Q: The target is a DUF4124 domain-containing protein, possibly just one domain: MSAQLIYDLVPPGSIIRYSDGTPRPPERHRKKLSAWQSANGGGRVIRKTPARQTAQYSSPAQFTLHEGDYGSGGVIVLRVHKSFSVDSGLKFVVVSRPAPGSVQVFDRAGEGADLVHLAASRQDAEVWLQTHGYPNAVLEPVSADTVAADHVEGRAA

The starting minibinder is: MKERKLDGIPYDVWVFELPMKHSTVELEVFKRSDVPDLEKSFEEFVRLAEEVLGMPLYLREPQ

Predicted structure:
Amino acid sequence: MSAQLIYDLVPPGSIIRYSDGTPRPPERHRKKLSAWQSANGGGRVIRKTPARQTAQYSSPAQFTLHEGDYGSGGVIVLRVHKSFSVDSGLKFVVVSRPAPGSVQVFDRAGEGADLVHLAASRQDAEVWLQTHGYPNAVLEPVSADTVAADHVEGRAA
Amino acid sequence: MKERKLDGIPYDVWVFELPMKHSTVELEVFKRSDVPDLEKSFEEFVRLAEEVLGMPLYLREPQ
């Protein structure tokens, strides 16, 4: 799939992979490996940022992946997100979509909000929020229609 | 800097952006608010950031 199709069709909470089609470099070539990993990886879609144009700048629409948390058990946790323009030349593959009946927890209302949790139910989302500081959180249930829209147009029934 | 609670634990949060060829990397750093050893927290941050990036990290002095 193109980056534009990911932005248009793939809901927050989905897991995707991206690639440029090149082989992984040897581990000893740390700079080459790091550069390769910038174009070959995956994560969960957590944000969609609309295109913005002002008199002073313009930016394309983007989507953002959560790729990992590091430092569990330490005094620091490092959370890695990557944002991709809809103009990206990378190839994308959808690995999974949020299950119907699950609940998206966004950090606020409106466009550009972060998906901060994907819960199995509304009750689970509400319990999760008791221990996570998101005072403006918005809960959005995942419907079968939302997930299936991506699937139906590409299938011979 | 923002404060955020994760699993009942309070953190201070910073966000760093790193524009790269194919993407922009956002590094969110969560430092426990209830730990006073700033030097140890800083060393842990550097170690984690280098692991994620796969390269040495040069930290700028704050302005």
């Amino acid at each position: 799939m193109s980056a534009q199709l990911i932005y248009d069709l793939v809901p927050p909470g989905s897991i995707i992979r991206y690639s440029d089609g090149t082989p992984r470099p040897p581990e000893r070539h740390r700079k080459k490996l790091s550069a390769w990993q910038s174009a070959n990886g995956g994560g969960r879609v957590i944000r969609k940022t609309p295109a913005r144009q002002t008199a002073q700048y313009s930016s394309p629409a983007q989507f953002t992946l959560h790729e990992g948390d590091y430092g569990s058990g330490g005094v620091i946790v490092l959370r890695v997100h990557k944002s991709f323009s809809v103009d990206s030349g990378l190839k994308f593959v959808v690995v999974s979509r949020p299950a119907p009946g699950s609940v998206q927890v966004f950090d606020r209302a409106g466009e550009g909000a972060d998906l901060v949790h994907l819960a199995a139910s509304r009750q689970d989302a509400e319990v999760w929020l008791q221990t996570h500081g998101y005072p403006n959180a918005v809960l959005e249930p995942v419907s079968a229609d939302t997930v299936a829209a991506d699937h139906v147009e590409g299938r011979a029934a | 800097m923002k404060e955020r609670k994760l699993d009942g634990i309070p953190y201070d949060v910073w966000v760093f952006e790193l524009p790269m060829k194919h993407s922009t990397v956002e590094l969110e750093v969560f430092k426990r608010s209830d730990v006073p050893d700033l030097e140890k927290s800083f060393e842990e941050f550097v170690r984690l950031a280098e692991e994620v990036l796969g390269m040495p990290l040069y930290l700028r002095e704050p302005q």

How does it sit on the target?

A: All structures and binding effects here are predictions from modelled interfaces, not measurements. The binder's third strand pairs with a target strand, making backbone hydrogen bonds to target Val75, Val77, Arg79, His81 and Ser83. Binder Leu27, with Phe45, Leu48 and Val52 from the helix, covers a hydrophobic patch around target Leu78. Binder residues 4 to 8 meet the target loop from Thr131 to Tyr134.

Q: Is the Tyr11Ile candidate likely to gain or lose affinity?

A: It is predicted to lose a great deal. Tyr11, on the binder's second strand, rests against target Val77, while isoleucine finds no steady partner, probably for lack of reach. Hydrogen bonds to target His132 and Gly133 also disappear.

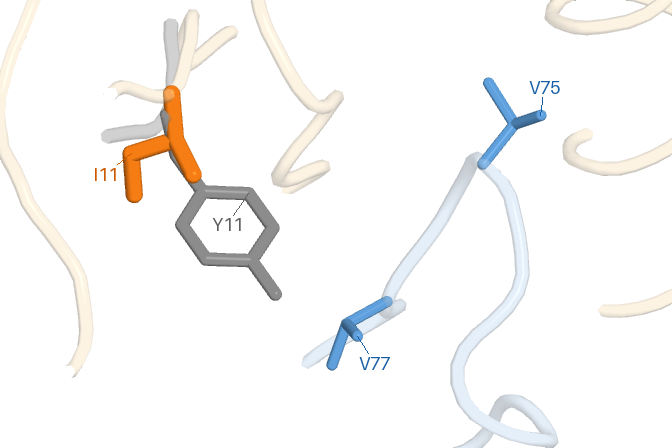
Tyr11Ile, with the old side chain gray, the new one orange, and target Val75 and Val77 blue. Here and below, any dashes link polar atoms that lie close in one sampled model; a bond that most other predictions lack is treated as absent in the text.

Q: Would Leu27Arg bind less well than the current lead?

A: Yes, far less well, by prediction. This third-strand leucine touches target Leu78 and Val80. Arginine keeps only the Leu78 contact and the binder shifts, suggesting that a charge is unwelcome on this greasy surface.

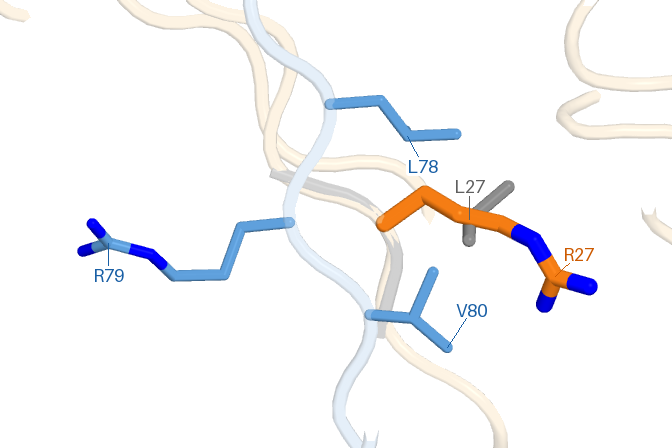
Leu27Arg beside target Leu78, Arg79 and Val80.

Q: Is the binder improved by Phe16Tyr?

A: It appears so in the model, and this becomes the current lead. Neither ring at this second-strand position steadily touches the target. Target Ile76 trades contact with binder Leu48 for binder Val29, which does not clearly explain the gain.

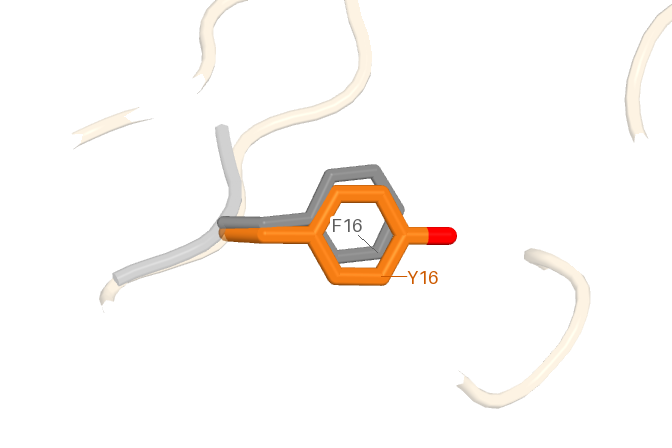
Phe16Tyr, with no target residue near enough to draw.

Q: If Gly54Asn were made, would it lose grip?

A: No, its predicted grip stays about the same. The loop glycine only grazes target Ser34, whereas asparagine lies against it and adds a backbone hydrogen bond. That brings no evident benefit, so glycine stays.

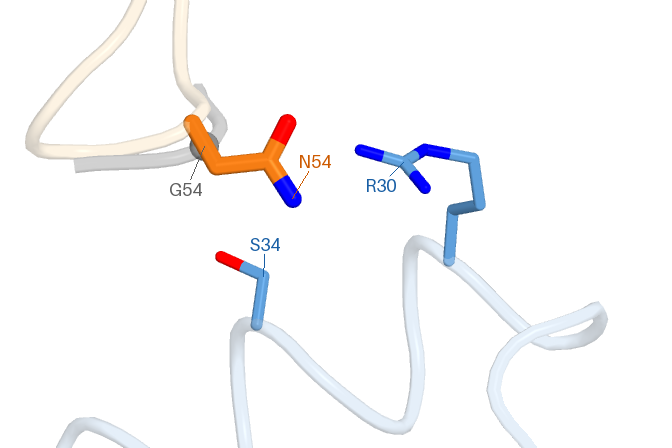
Gly54Asn with target Arg30 and Ser34.

Q: Tell me plainly whether Leu48Ser helps or harms.

A: It harms predicted binding badly. From the helix, leucine reaches target Tyr70, Gly71, Ser72 and Leu78. Small, polar serine holds none of them, presumably leaving the hydrophobic patch poorly covered.

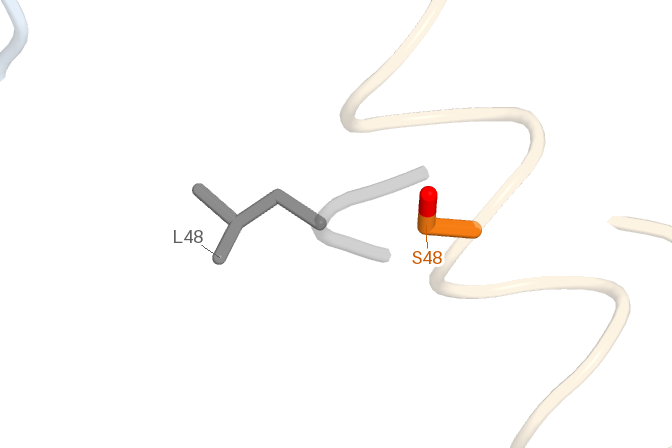
Leu48Ser, with the old binder overlaid on the new pose and no target residue near enough to draw.

Q: Should Val29Ile gain or lose affinity?

A: It is expected to lose affinity. Valine on the third strand sits against target Ile76, while isoleucine merely brushes target Ile76, Val77 and Leu78. The extra carbon seems to fit less neatly.

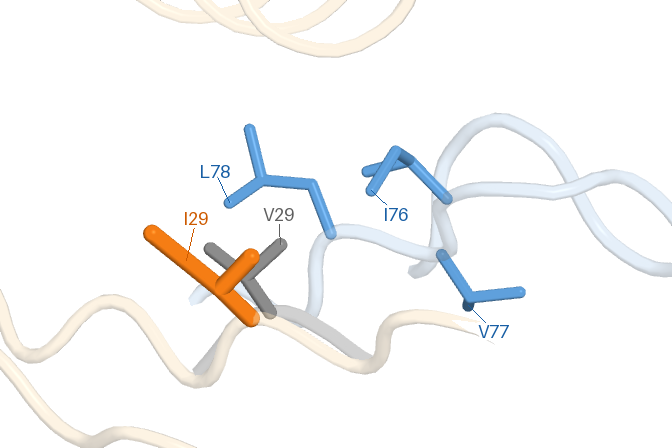
Val29Ile beside target Ile76, Val77 and Leu78.

Q: Would Arg32Met bind less well than the current lead?

A: No, about as well in the model, and it is not adopted. Both residues touch target Val75 and hydrogen-bond to it through the backbone, and methionine also meets target Gly74. The charge at this end of the strand looks dispensable.

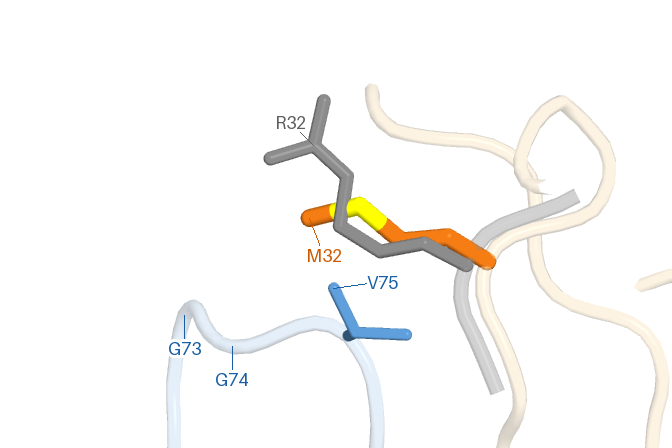
Arg32Met with target Gly73, Gly74 and Val75.

Q: Does Phe30Trp improve the binder?

A: It appears not; predicted binding worsens sharply. Both rings on the third strand lie against target Val77 and Arg79, with the backbone bond intact. Binder Val29 loses target Ile76, but the contacts hardly explain so large a drop.

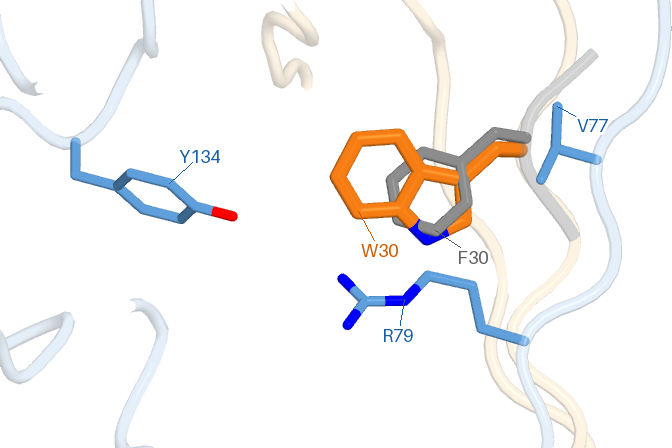
Phe30Trp with target Val77, Arg79 and Tyr134.

Q: Would a Ser23Ile candidate lose grip?

A: Yes, its modelled grip loosens greatly. The loop serine touches target Phe84, and isoleucine adds target Lys82, but binder Leu48 loses target Tyr70. Perhaps bulk here disturbs how the helix seats.

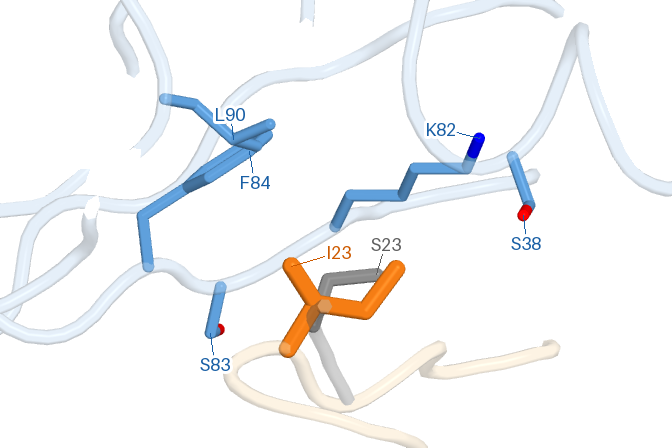
Ser23Ile among target Ser38, Lys82, Ser83, Phe84 and Leu90.

Q: Does Phe30Thr help or harm?

A: It is predicted to harm severely. Threonine keeps the backbone bond to target Val77 but gives up the ring's packing against target Val77 and Arg79, and binder Leu48 leaves target Leu78. A new salt bridge from binder Glu28 to target Arg79 apparently cannot compensate.

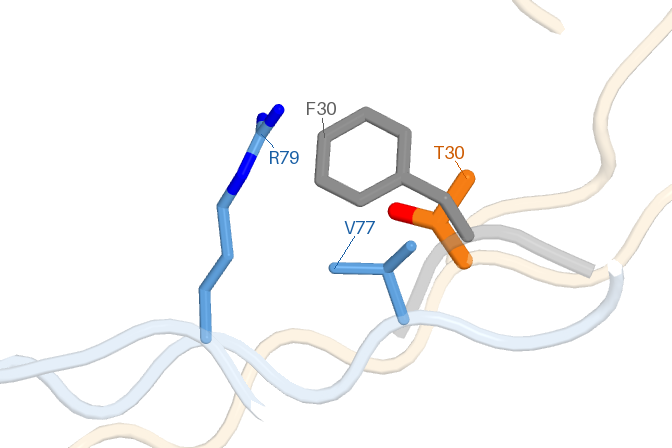
Phe30Thr beside target Val77 and Arg79.

Q: Is Phe30Val likely to gain or lose affinity?

A: A loss is predicted. Valine retains the backbone bond and touches target Arg79, but no longer nestles against target Val77. The same salt bridge appears as with threonine, so the remaining nonpolar contact may be why valine suffers less.

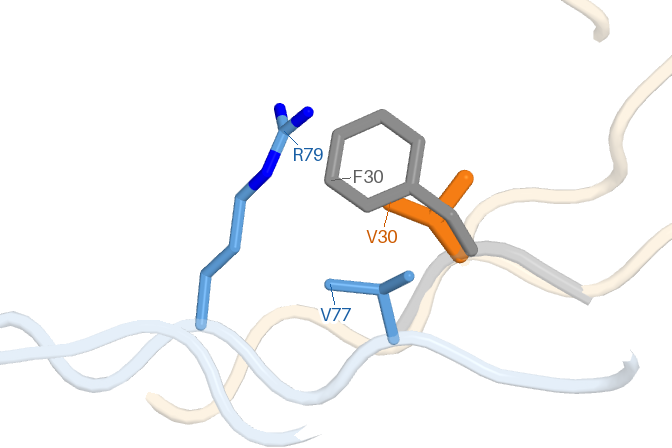
Phe30Val beside target Val77 and Arg79.

Q: Would Val29Phe bind less well than the current lead?

A: No, it is predicted to bind better, and it joins Phe16Tyr in the current lead. Valine's contact with target Ile76 goes, and the ring only skims target Val77. However, binder Tyr11, Phe30 and Leu48 gain target Val75, Ile76 and Val77, respectively. This repacking may be the benefit, although binder Arg32 loses its backbone bond.

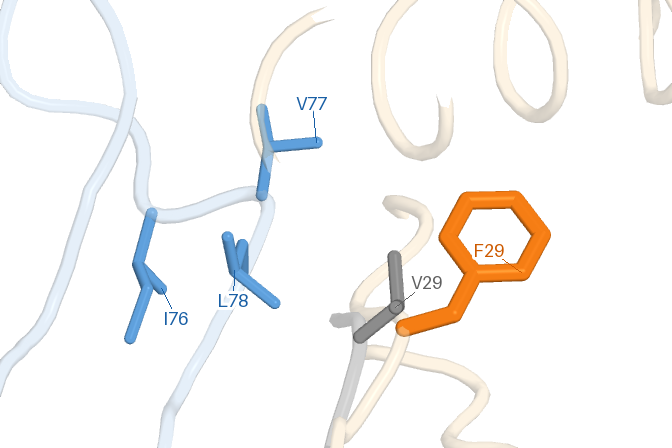
Val29Phe with target Ile76, Val77 and Leu78.

Q: Is the binder improved by Leu53Ile?

A: It appears not; computed binding worsens. Either residue makes only glancing contact with target Ser34, yet binder Lys5 and Leu6 lose their hold on the target loop. Isoleucine's branching near the backbone suits helices less well, which might contribute.

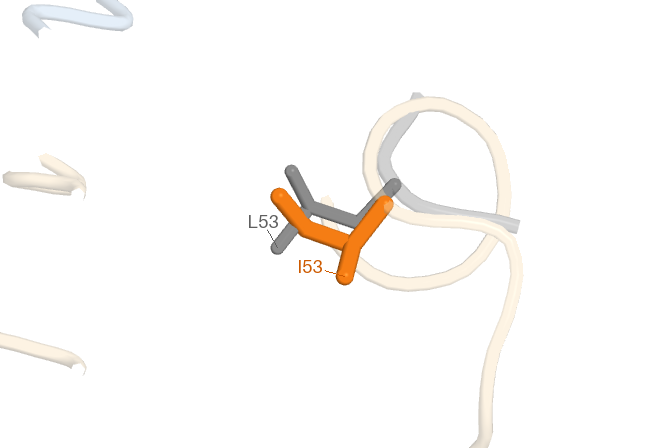
Leu53Ile, with no target residue within drawing range.

Q: If Glu28Gln were made, would its grip loosen?

A: Yes, according to the prediction. Glutamine preserves this strand position's backbone bond and packing with target Arg79 and adds a hydrogen bond to target His81. But contacts with target Thr131 and His132 are lost elsewhere, and removing a negative charge beside the arginine may also cost something.

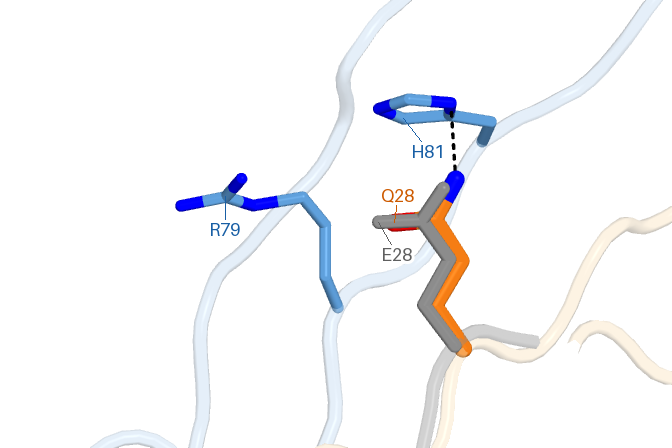
Glu28Gln with target Arg79 and His81.

Q: Plainly, does Phe30Tyr help or harm?

A: Neither, really, in the model, so phenylalanine stays. Tyrosine still covers target Val77 and Arg79, dropping target Ile76 while hydrogen-bonding to the arginine. A ring of similar size seems to do the same job.

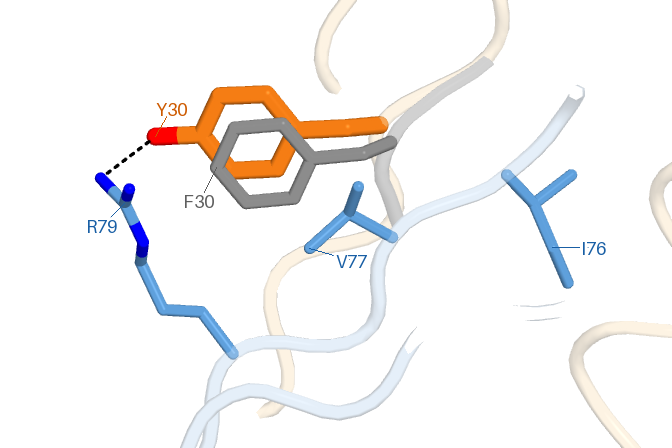
Phe30Tyr beside target Ile76, Val77 and Arg79.

Q: With binder Phe29 in place, is Phe30Trp likely to gain or lose affinity?

A: Likely neither; predicted affinity holds, and the current lead stands. Tryptophan loses target Ile76 but keeps target Val77 and Arg79. The same edit is very costly next to binder Val29, so tolerance for the larger ring appears to depend on its neighbor.

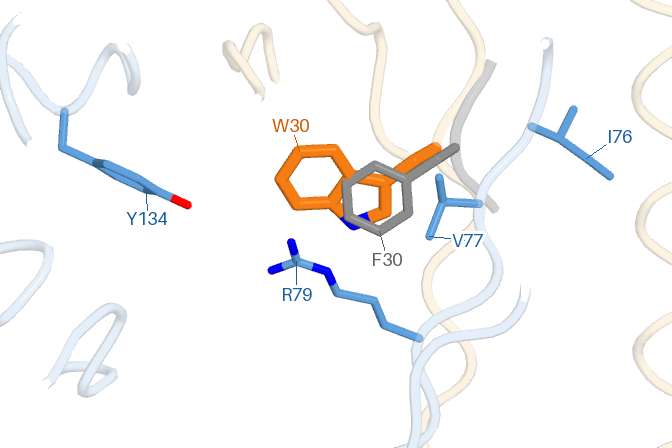
Phe30Trp with target Ile76, Val77, Arg79 and Tyr134.

Q: Would Phe45Val bind less well than the current lead?

A: Yes, much less well, by prediction. The helix phenylalanine presses on target Leu78, whereas valine touches target Ile76. Binder Phe29 picks up target Leu78, but the contacts that binder Tyr11, Phe30 and Leu48 gain with Val29Phe vanish. The large ring probably supports that arrangement.

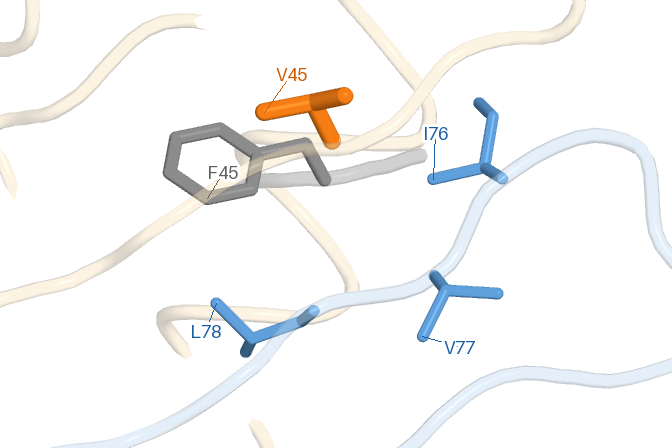
Phe45Val beside target Ile76, Val77 and Leu78.

Q: Does Lys5Glu improve the binder?

A: It appears not; predicted binding hardly changes, and lysine stays. The first strand's backbone bond to target Gly133 survives the charge reversal, and glutamate adds contact with target Thr131 and His132. The backbone seems to matter more than the charge.

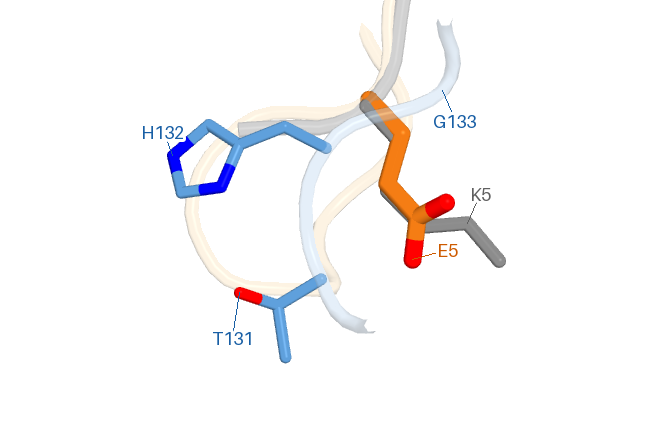
Lys5Glu with target Thr131, His132 and Gly133.

Q: Would a Leu6Lys candidate lose grip?

A: No, its expected grip is about the same, and the edit is not kept. Like leucine, lysine leans on target His132 from the first strand, plausibly through its long carbon chain. Its charge comes near target Arg79 without an evident net penalty.

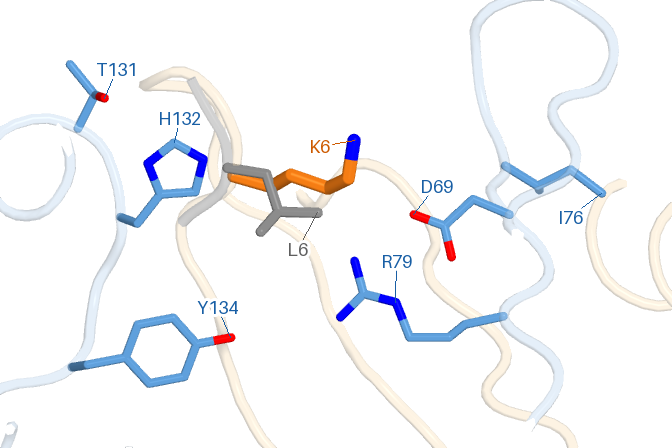
Leu6Lys with target residues including Arg79, His132 and Tyr134.

Q: Which candidate comes out best overall?

A: The one carrying Phe16Tyr and Val29Phe, which has a confidently modelled interface and is predicted to bind far better than the start.

Its sequence is: MKERKLDGIPYDVWVYELPMKHSTVELEFFKRSDVPDLEKSFEEFVRLAEEVLGMPLYLREPQ

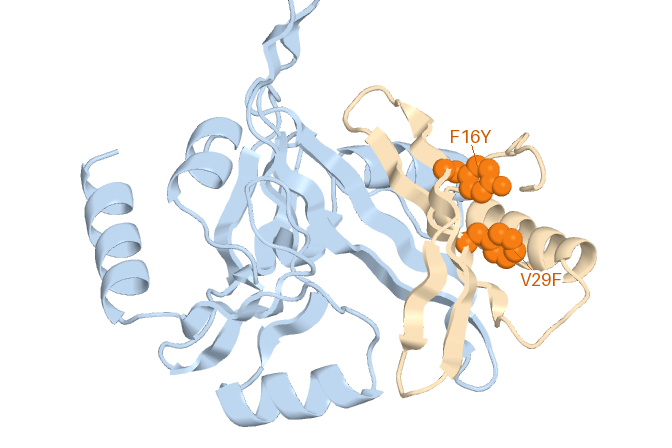
The final complex, with the target pale blue, the binder pale orange, and binder Tyr16 and Phe29 as orange spheres.

Q: What does this target want from a binder?

A: The predictions favor a strand paired along target Val77 to Ser83, backed by substantial hydrophobic side chains: binder Leu27, Phe45 and Leu48, plus the ring of Tyr11. Binder position 30 prefers phenylalanine or tyrosine, with tryptophan tolerated beside Phe29 but not Val29. Binder Tyr16 and Phe29 are favored too, apparently indirectly, while positions 5, 6, 32 and 54 accept the substitutions tried.

The predictions argue against shrinking binder residues 11, 30, 45 or 48, putting arginine at 27, neutralizing Glu28, or placing isoleucine at 23, 29 or 53. Across these candidates, preserving hydrophobic packing counts for more than adding a hydrogen bond or salt bridge.